The target was a peptidoglycan binding-like domain-containing protein from an Actinomycetota bacterium. Its site consisted largely of loops and strands, mixing nonpolar patches with charged side chains, and the 77-residue minibinder lay against it with two helices.

Target sequence: MLYLTSPNFRGDDVTQLQSLLSRLGFDCGRVDGIFGPLLAHAISEFQKNAGVSIDGICSTDTVAALERLSSQTGEGPGISSLRDTERFRTTGDERKLRRVVVGQFGGLSGVARLISRALRDAHEIVMLVDEPDVAAHVLAANHFQADTYIGLEAHAESECTIAFYAVPGFSSAGGELLSNAIADALRAVLPQLTVNCVGMRLPILRETRMPAVMCSLGPFDVITQHGPEVAEAIAAALALD

Starting binder: MSREEIKRALRRFLDRVENRLNQFHKEFYRDLSRFMEDNPGGDEELLKLARELFLKFQSARFKVLKAISNIRDAISQ

Structure prediction before any mutation:
Amino acid sequence: MLYLTSPNFRGDDVTQLQSLLSRLGFDCGRVDGIFGPLLAHAISEFQKNAGVSIDGICSTDTVAALERLSSQTGEGPGISSLRDTERFRTTGDERKLRRVVVGQFGGLSGVARLISRALRDAHEIVMLVDEPDVAAHVLAANHFQADTYIGLEAHAESECTIAFYAVPGFSSAGGELLSNAIADALRAVLPQLTVNCVGMRLPILRETRMPAVMCSLGPFDVITQHGPEVAEAIAAALALD
Amino acid sequence: MSREEIKRALRRFLDRVENRLNQFHKEFYRDLSRFMEDNPGGDEELLKLARELFLKFQSARFKVLKAISNIRDAISQ
Repeated sequence: MLYLTSPNFRGDDVTQLQSLLSRLGFDCGRVDGIFGPLLAHAISEFQKNAGVSIDGICSTDTVAALERLSSQTGEGPGISSLRDTERFRTTGDERKLRRVVVGQFGGLSGVARLISRALRDAHEIVMLVDEPDVAAHVLAANHFQADTYIGLEAHAESECTIAFYAVPGFSSAGGELLSNAIADALRAVLPQLTVNCVGMRLPILRETRMPAVMCSLGPFDVITQHGPEVAEAIAAALALD
Repeated sequence: MSREEIKRALRRFLDRVENRLNQFHKEFYRDLSRFMEDNPGGDEELLKLARELFLKFQSARFKVLKAISNIRDAISQ
């Protein structure tokens, strides 16, 4: 039984718990082997979704639920709500249908629609979330069981930032790869853009349960003037695995 | 106050700042949207000024969120 206490529990069992929760899409913060408040919160969120008692305590019932869901995230019948389809991992040569959430936080509604169109033309399953509320995006992405989340916002500055989830000692591998692919695609179609990839501790990246990026794109006039080229570049980057 | 107590207080302060910043962003976006809807076919130059103000805010918001992320990283150790 693991729980929040003073001094905090530490050890390989805590590290294993953090790794299991992270694989299931629950954000524990750093996988550091320390049972702190972030881990207690992540356990409470898992318990809520798994339908067990919500107390932030890693008890026998919670461990049993974690083990069941962890084994189901592989190639098995009845892939859990954390995955879209079981085909994702068994068919390396077959194209899978991907579920993509395209989120827009302000200024890029047109670009977001163009991205969504390009993805649908490539037979992706797409939900567009045009909403300023981060909580709405997280809820949509997790309930849609998206394979990928991409968030968009505009600004007046001349630099683009593609953010992926990172904290000291951990970064989202899928988020980092996706951010680099988007940055490379943008530089290729608009060489005048300055594009940086940054690891950040943003709520939209922390709380979504799939590879996620946040694209802060500027300058607004250049991005929107080249909306079709920007959208095609981002859609093509999402197709690269 | 101990270093750990100050870190906990700082985390709560950052949470409040981030929540207020994001709440204002939602309100500003919705206010801009309402302004645009209430002035259909209005003066495009004046409407552009309102949009530019919102874009300036989004730039500032992102910089603050980055700073908050960096502070949280610094005190997580």

All structures and outcomes here came from a structural model and are plausible predictions, not measurements. Each variant was compared with the reference, the best design up to that point, and mutations were carried forward only where stated.

## Variant 1

Tyr29Asn, in helix 1, was predicted to weaken binding. The tyrosine had rested on target Phe105, Gly106 and Pro132 and hydrogen-bonded to target Asp130. Asparagine reached the Phe105 backbone but packed only against Pro132, suggesting that it was too small to cover this surface.

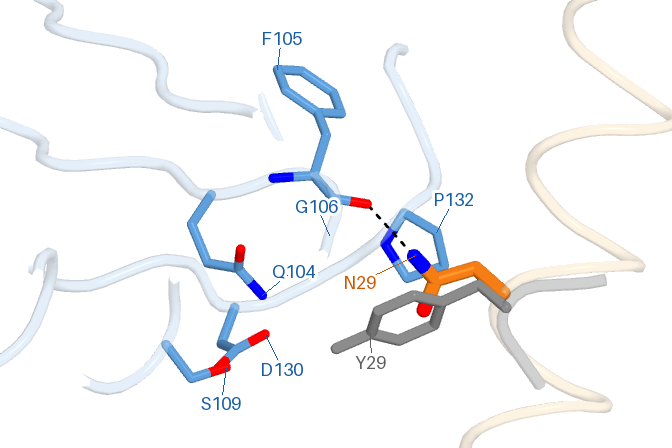
Tyr29Asn near target Phe105, Gly106, Asp130 and Pro132, with the old side chain gray, the new one orange and target residues blue. Here and below, any dashes link polar atoms that lie close in one sampled model; some don't hold up in repeat predictions, and the text doesn't count them.

## Variant 2

Lys63Leu, in helix 2, was predicted to be tolerated. Leucine gave up a salt bridge to target Glu157 and found no lasting partner, so that charge pair appeared dispensable.

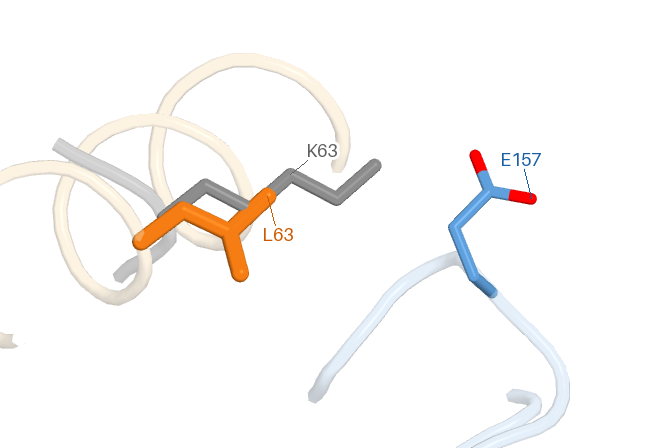
Lys63Leu beside target Glu157.

## Variant 3

With Leu55Asp, Arg61Met and Lys63Arg, predicted affinity fell sharply, and the binder could not be placed reliably. In helix 2, Leu55 had packed against target Ala154, His155 and Phe220, while Arg61 paired with target Glu153. Putting a charge on a nonpolar patch and removing that pair were both plausible causes; arginine at 63 at least preserved the charge.

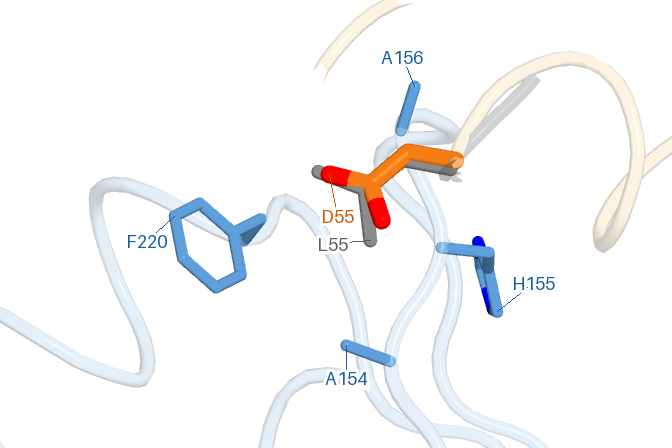
Leu55Asp overlaid on the earlier pose, with target Ala154, His155, Ala156 and Phe220.

## Variant 4

Phe62Tyr with Asp73Ser was predicted to impair binding severely. In helix 2, tyrosine touched target Thr161, Met200 and Ser216, just as phenylalanine had, while serine lost the salt bridge to target Arg201. An unsatisfied tyrosine hydroxyl may have been costly, but the contacts did not explain so large a drop.

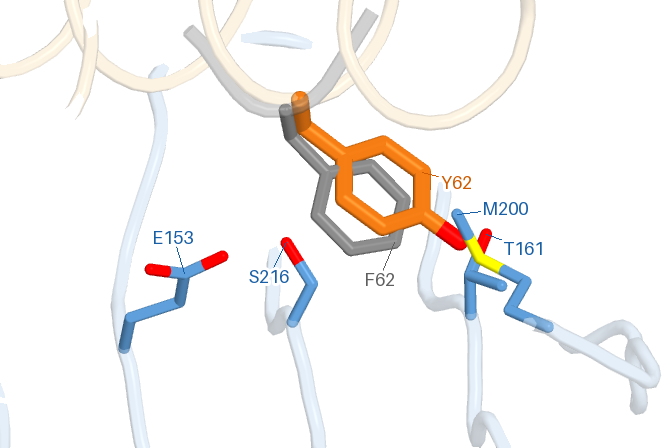
Phe62Tyr among target Glu153, Thr161, Met200 and Ser216.

## Variant 5

Ser59Ala was predicted to be advantageous. This helix 2 position lost its hydrogen bond to the backbone of target Ala156 but stayed against target His155 and Glu157, and binder Leu55 now reached Ala156. A small, helix-favoring side chain probably fitted this close approach better. The variant became the reference.

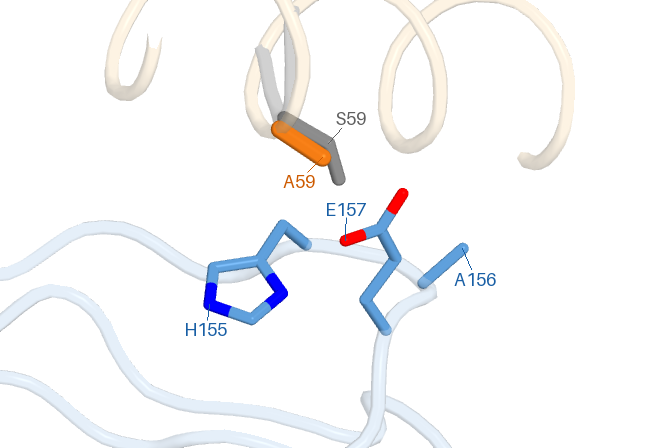
Ser59Ala against target His155, Ala156 and Glu157.

## Variant 6

Ser76Asp left predicted affinity essentially unchanged. At the end of helix 2, serine had only grazed target Pro168 and Arg201. Aspartate formed a salt bridge with Arg201, but binder Ser69 lost its packing there, perhaps offsetting the gain.

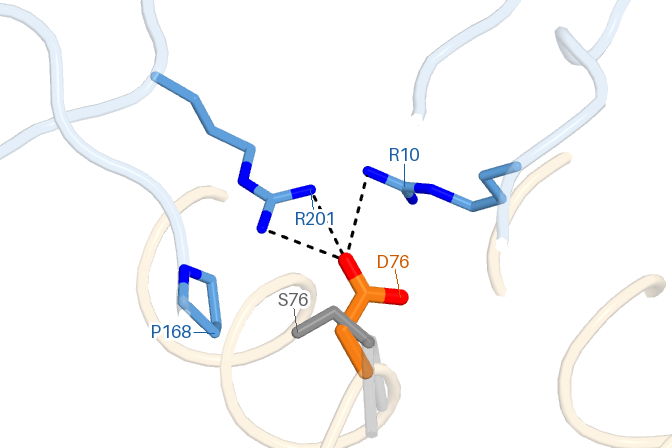
Ser76Asp near target Arg10, Pro168 and Arg201, with the old binder overlaid on the new pose.

## Variant 7

The variant carrying Lys26Tyr, Tyr29Phe and Leu55Ala was predicted to bind far more weakly, and its position was uncertain. It removed a positive charge beside target Asp133, the hydroxyl that bonded to target Asp130, and most of the side chain covering target Phe220. Their separate costs were unknown.

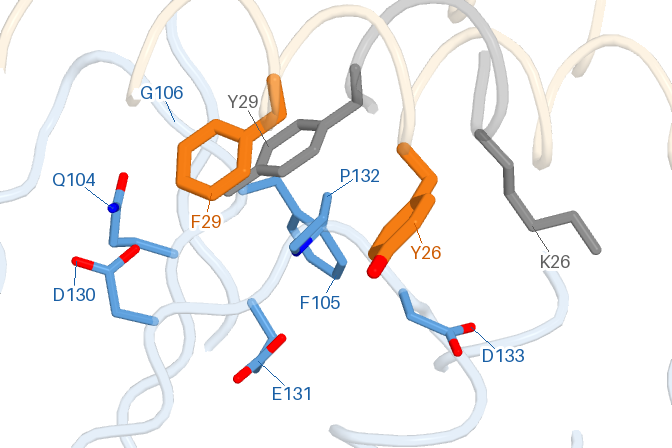
Tyr29Phe and Lys26Tyr near target Phe105, Asp130, Pro132 and Asp133.

## Variant 8

Gln58Ala, in helix 2, was predicted to be tolerated. Glutamine had hydrogen-bonded to the backbones of target Gly106 and Ala154, whereas alanine simply touched target His155. Binder Leu55 gained a backbone hydrogen bond to target Ala156 and binder Lys66 a salt bridge to target Glu159, while helix 1 lost some contact with target Phe105. The changes seemed to balance.

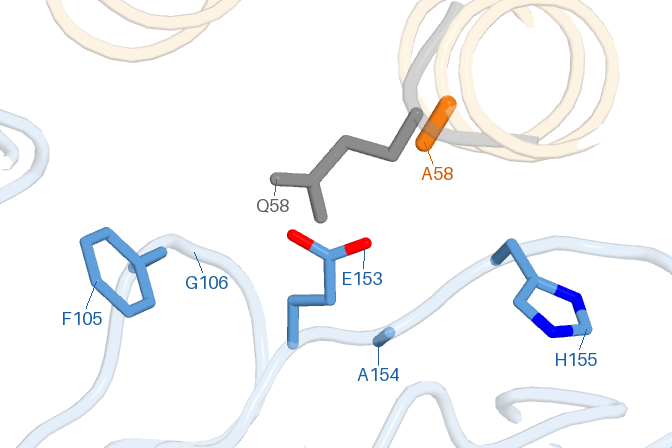
Gln58Ala near target Gly106, Ala154 and His155.

## Variant 9

Arg61Ala and Leu65Val together were predicted to be highly damaging. Valine still touched target Leu202, but alanine could not replace the salt bridge to target Glu153, and helix 1 also lost polar contacts. As in variant 3, losing Arg61 was a plausible cause, though valine's poorer fit in a helix could have contributed.

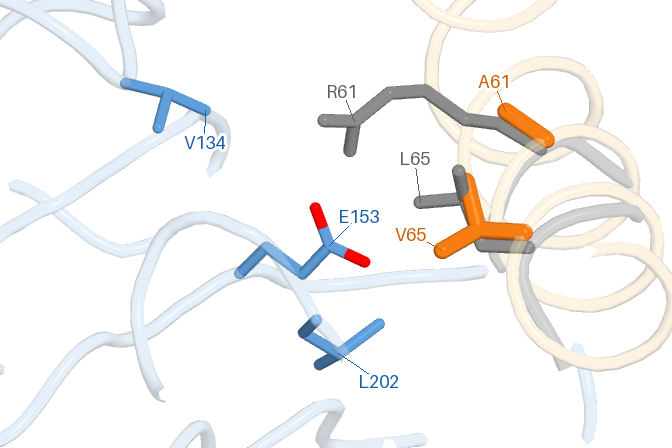
Leu65Val and Arg61Ala with target Val134, Glu153 and Leu202.

## Variant 10

Combining Gln58Ala, Asp73Asn and Ser76Asp was predicted to strengthen binding. Ala58 again touched target His155, and Asn73 stayed on target Pro168 without the salt bridge to target Arg201. Asp76 now paired with target Arg10, and binder Arg11 reached target Pro7 and Arg10, extending the interface. Gln58Ala and Ser76Asp had each been neutral alone, so the gain probably involved Asn73 or the combination. All three entered the reference.

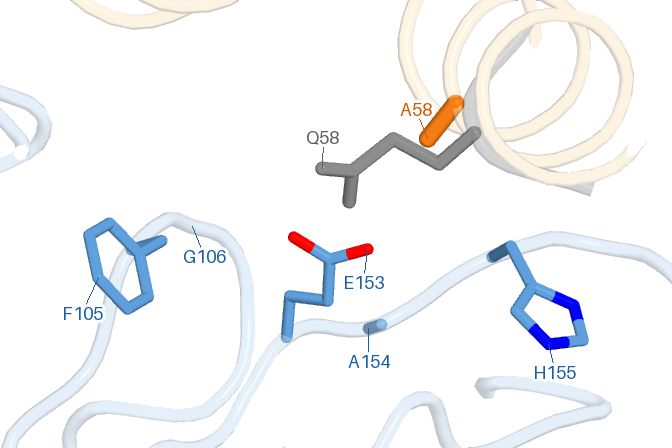
Gln58Ala beside target Phe105, Gly106, Glu153, Ala154 and His155.

## Variant 11

Predicted affinity barely moved with Lys66Leu. Leucine lost the salt bridge to target Glu159 but still lay on target Met200, suggesting that nonpolar contact was enough at this helix 2 position.

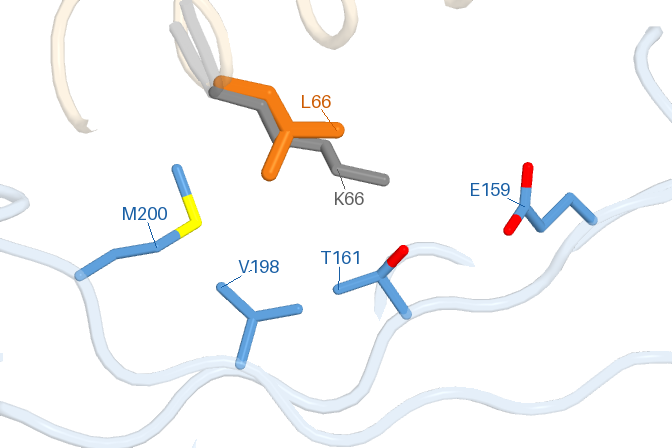
Lys66Leu near target Glu159, Thr161, Val198 and Met200.

## Variant 12

Phe54Glu, Lys66Tyr and Asp76Ile were predicted to weaken binding greatly, leaving no dependable model of the complex. In helix 2, a charge replaced the ring on target Gly106, a bulky ring replaced the lysine on target Met200, and the acid paired with target Arg10 disappeared. Since position 66 had tolerated leucine, its lost charge alone seemed an unlikely explanation.

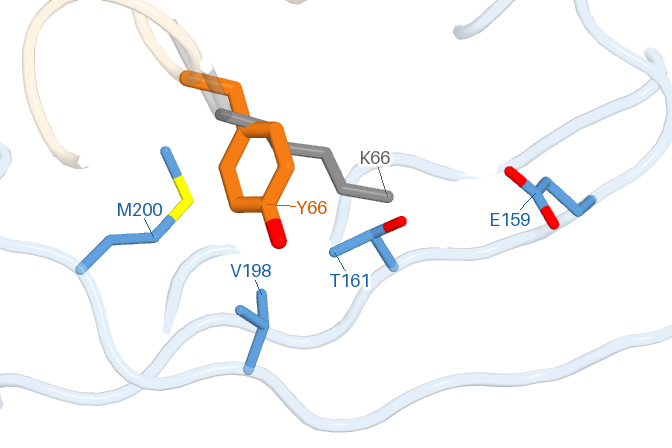
Lys66Tyr with target Glu159, Thr161, Val198 and Met200.

## Variant 13

Glu18Lys with Tyr29Phe was predicted to be very damaging, and the binder had no well-defined placement. Both lay in helix 1: Glu18 had touched target Pro203, and Tyr29 by then hydrogen-bonded to target Gln104. The result echoed variant 7 in suggesting a role for the hydroxyl, but the charge reversal could also have been responsible.

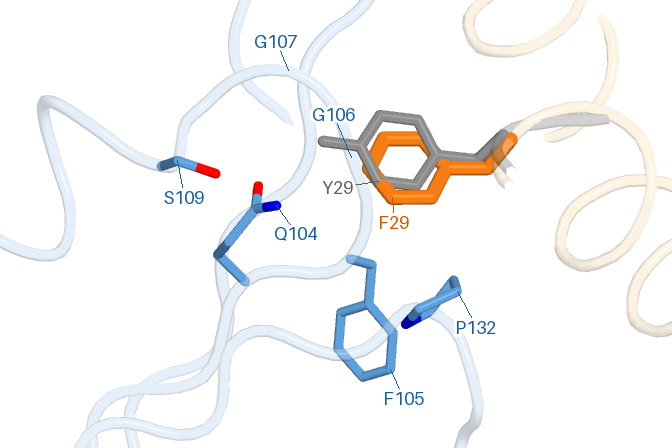
Tyr29Phe overlaid on the earlier pose, near target Gln104, Phe105, Gly106 and Pro132.

## Variant 14

With Phe62Trp and Ser69Asn, the binder was predicted to bind more tightly. Tryptophan kept the phenylalanine's contacts, extended to target Glu153, Leu202 and Met214, and hydrogen-bonded to target Glu153 and Ser216. Unlike tyrosine in variant 4, it apparently both filled the pocket and satisfied its polar group. Further along helix 2, Asn69 stayed on target Met200 and added hydrogen bonds to the backbones of target Gly199 and Arg201. Either could have driven the gain, and both joined the reference.

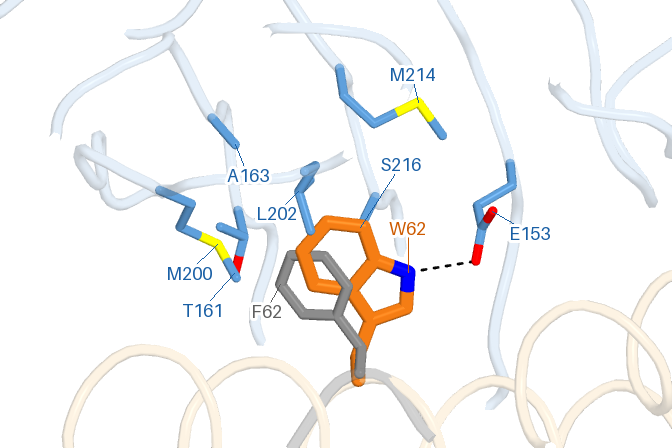
Phe62Trp among target Glu153, Thr161, Met200, Leu202, Met214 and Ser216.

## Variant 15

Predicted affinity fell with Leu55Val and Asp76Phe. The shorter valine no longer reached target Ala154, and phenylalanine kept target Pro168 but lost target Arg10. Helix 1 also lost some contact with target Ser6 and Pro7, so both ends of the interface may have loosened.

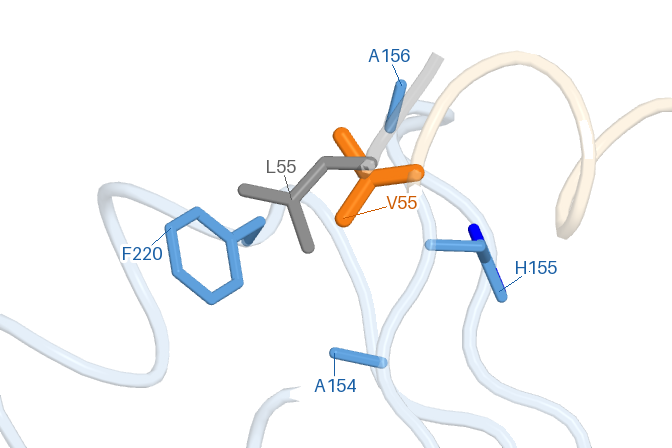
Leu55Val against target Ala154, His155, Ala156 and Phe220.

## Variant 16

Asp15Leu with Asn69Ser was predicted to impair binding strongly. In helix 1, position 15 exchanged a hydrogen bond to target Ser6 for packing on target Phe26 and Asn49. Serine at 69 lost the bonds to the target Gly199 and Arg201 backbones. This fitted a need for polar partners at these spots, without showing which mattered more.

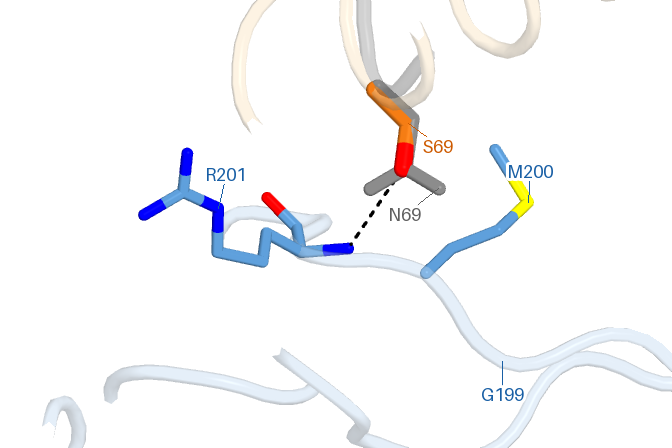
Asn69Ser near target Gly199, Met200 and Arg201, with the old binder overlaid on the new pose.

## Variant 17

Arg8Met, Arg11Ser and Lys26Leu, all in helix 1, were predicted to weaken binding. Methionine only brushed target Pro7, where arginine had packed, and serine no longer reached target Arg10. Leucine stayed on target Pro132 and Asp133 without the salt bridge to the latter. These losses apparently outweighed any relief of repulsion between binder Arg11 and target Arg10.

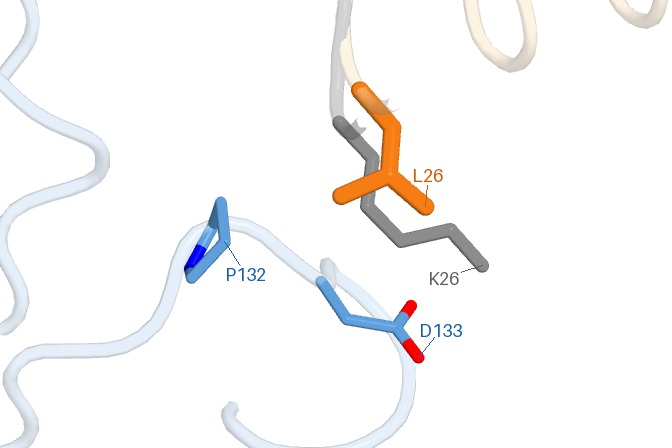
Lys26Leu beside target Pro132 and Asp133.

## Final design

Variant 14 was the best overall, carrying Gln58Ala, Ser59Ala, Phe62Trp, Ser69Asn, Asp73Asn and Ser76Asp. It had a confidently modelled interface and was predicted to bind far more tightly than the starting binder.

Final binder: MSREEIKRALRRFLDRVENRLNQFHKEFYRDLSRFMEDNPGGDEELLKLARELFLKFAAARWKVLKAINNIRNAIDQ

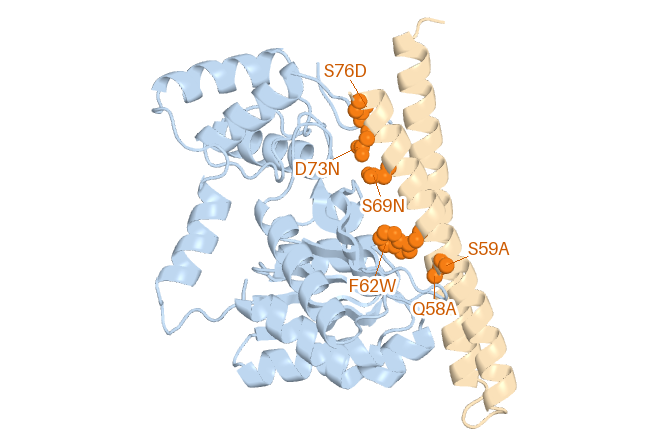
The final complex, with the target pale blue, the binder pale orange and side chains that differ from the start as orange spheres.

## What the target favored

Along binder helix 2, the predictions favored leucine at 55 against target Phe220, arginine at 61 opposite target Glu153, and tryptophan at 62 in the pocket by target Met200 and Ser216. Alanine suited 59 and was tolerated at 58, both close to target His155. Asparagine at 69 supplied hydrogen bonds to the target backbone, and aspartate at 76, introduced with asparagine at 73, met target Arg10. The lysines at 63 and 66 could each give way to leucine.

On helix 1, the predictions favored tyrosine at 29 over target Gly106 and Pro132, lysine at 26 by target Asp133, aspartate at 15 by target Ser6, and long side chains at 8 and 11 near target Pro7.

They argued against shrinking Tyr29 or removing its hydroxyl, shortening Leu55, placing acids at 54 or 55, removing Arg61, and using tyrosine at 62. Only the mutations at 29 (to asparagine), 58, 59, 63, 66 and 76 (to aspartate) included single changes, so the remaining preferences were inferences from combinations.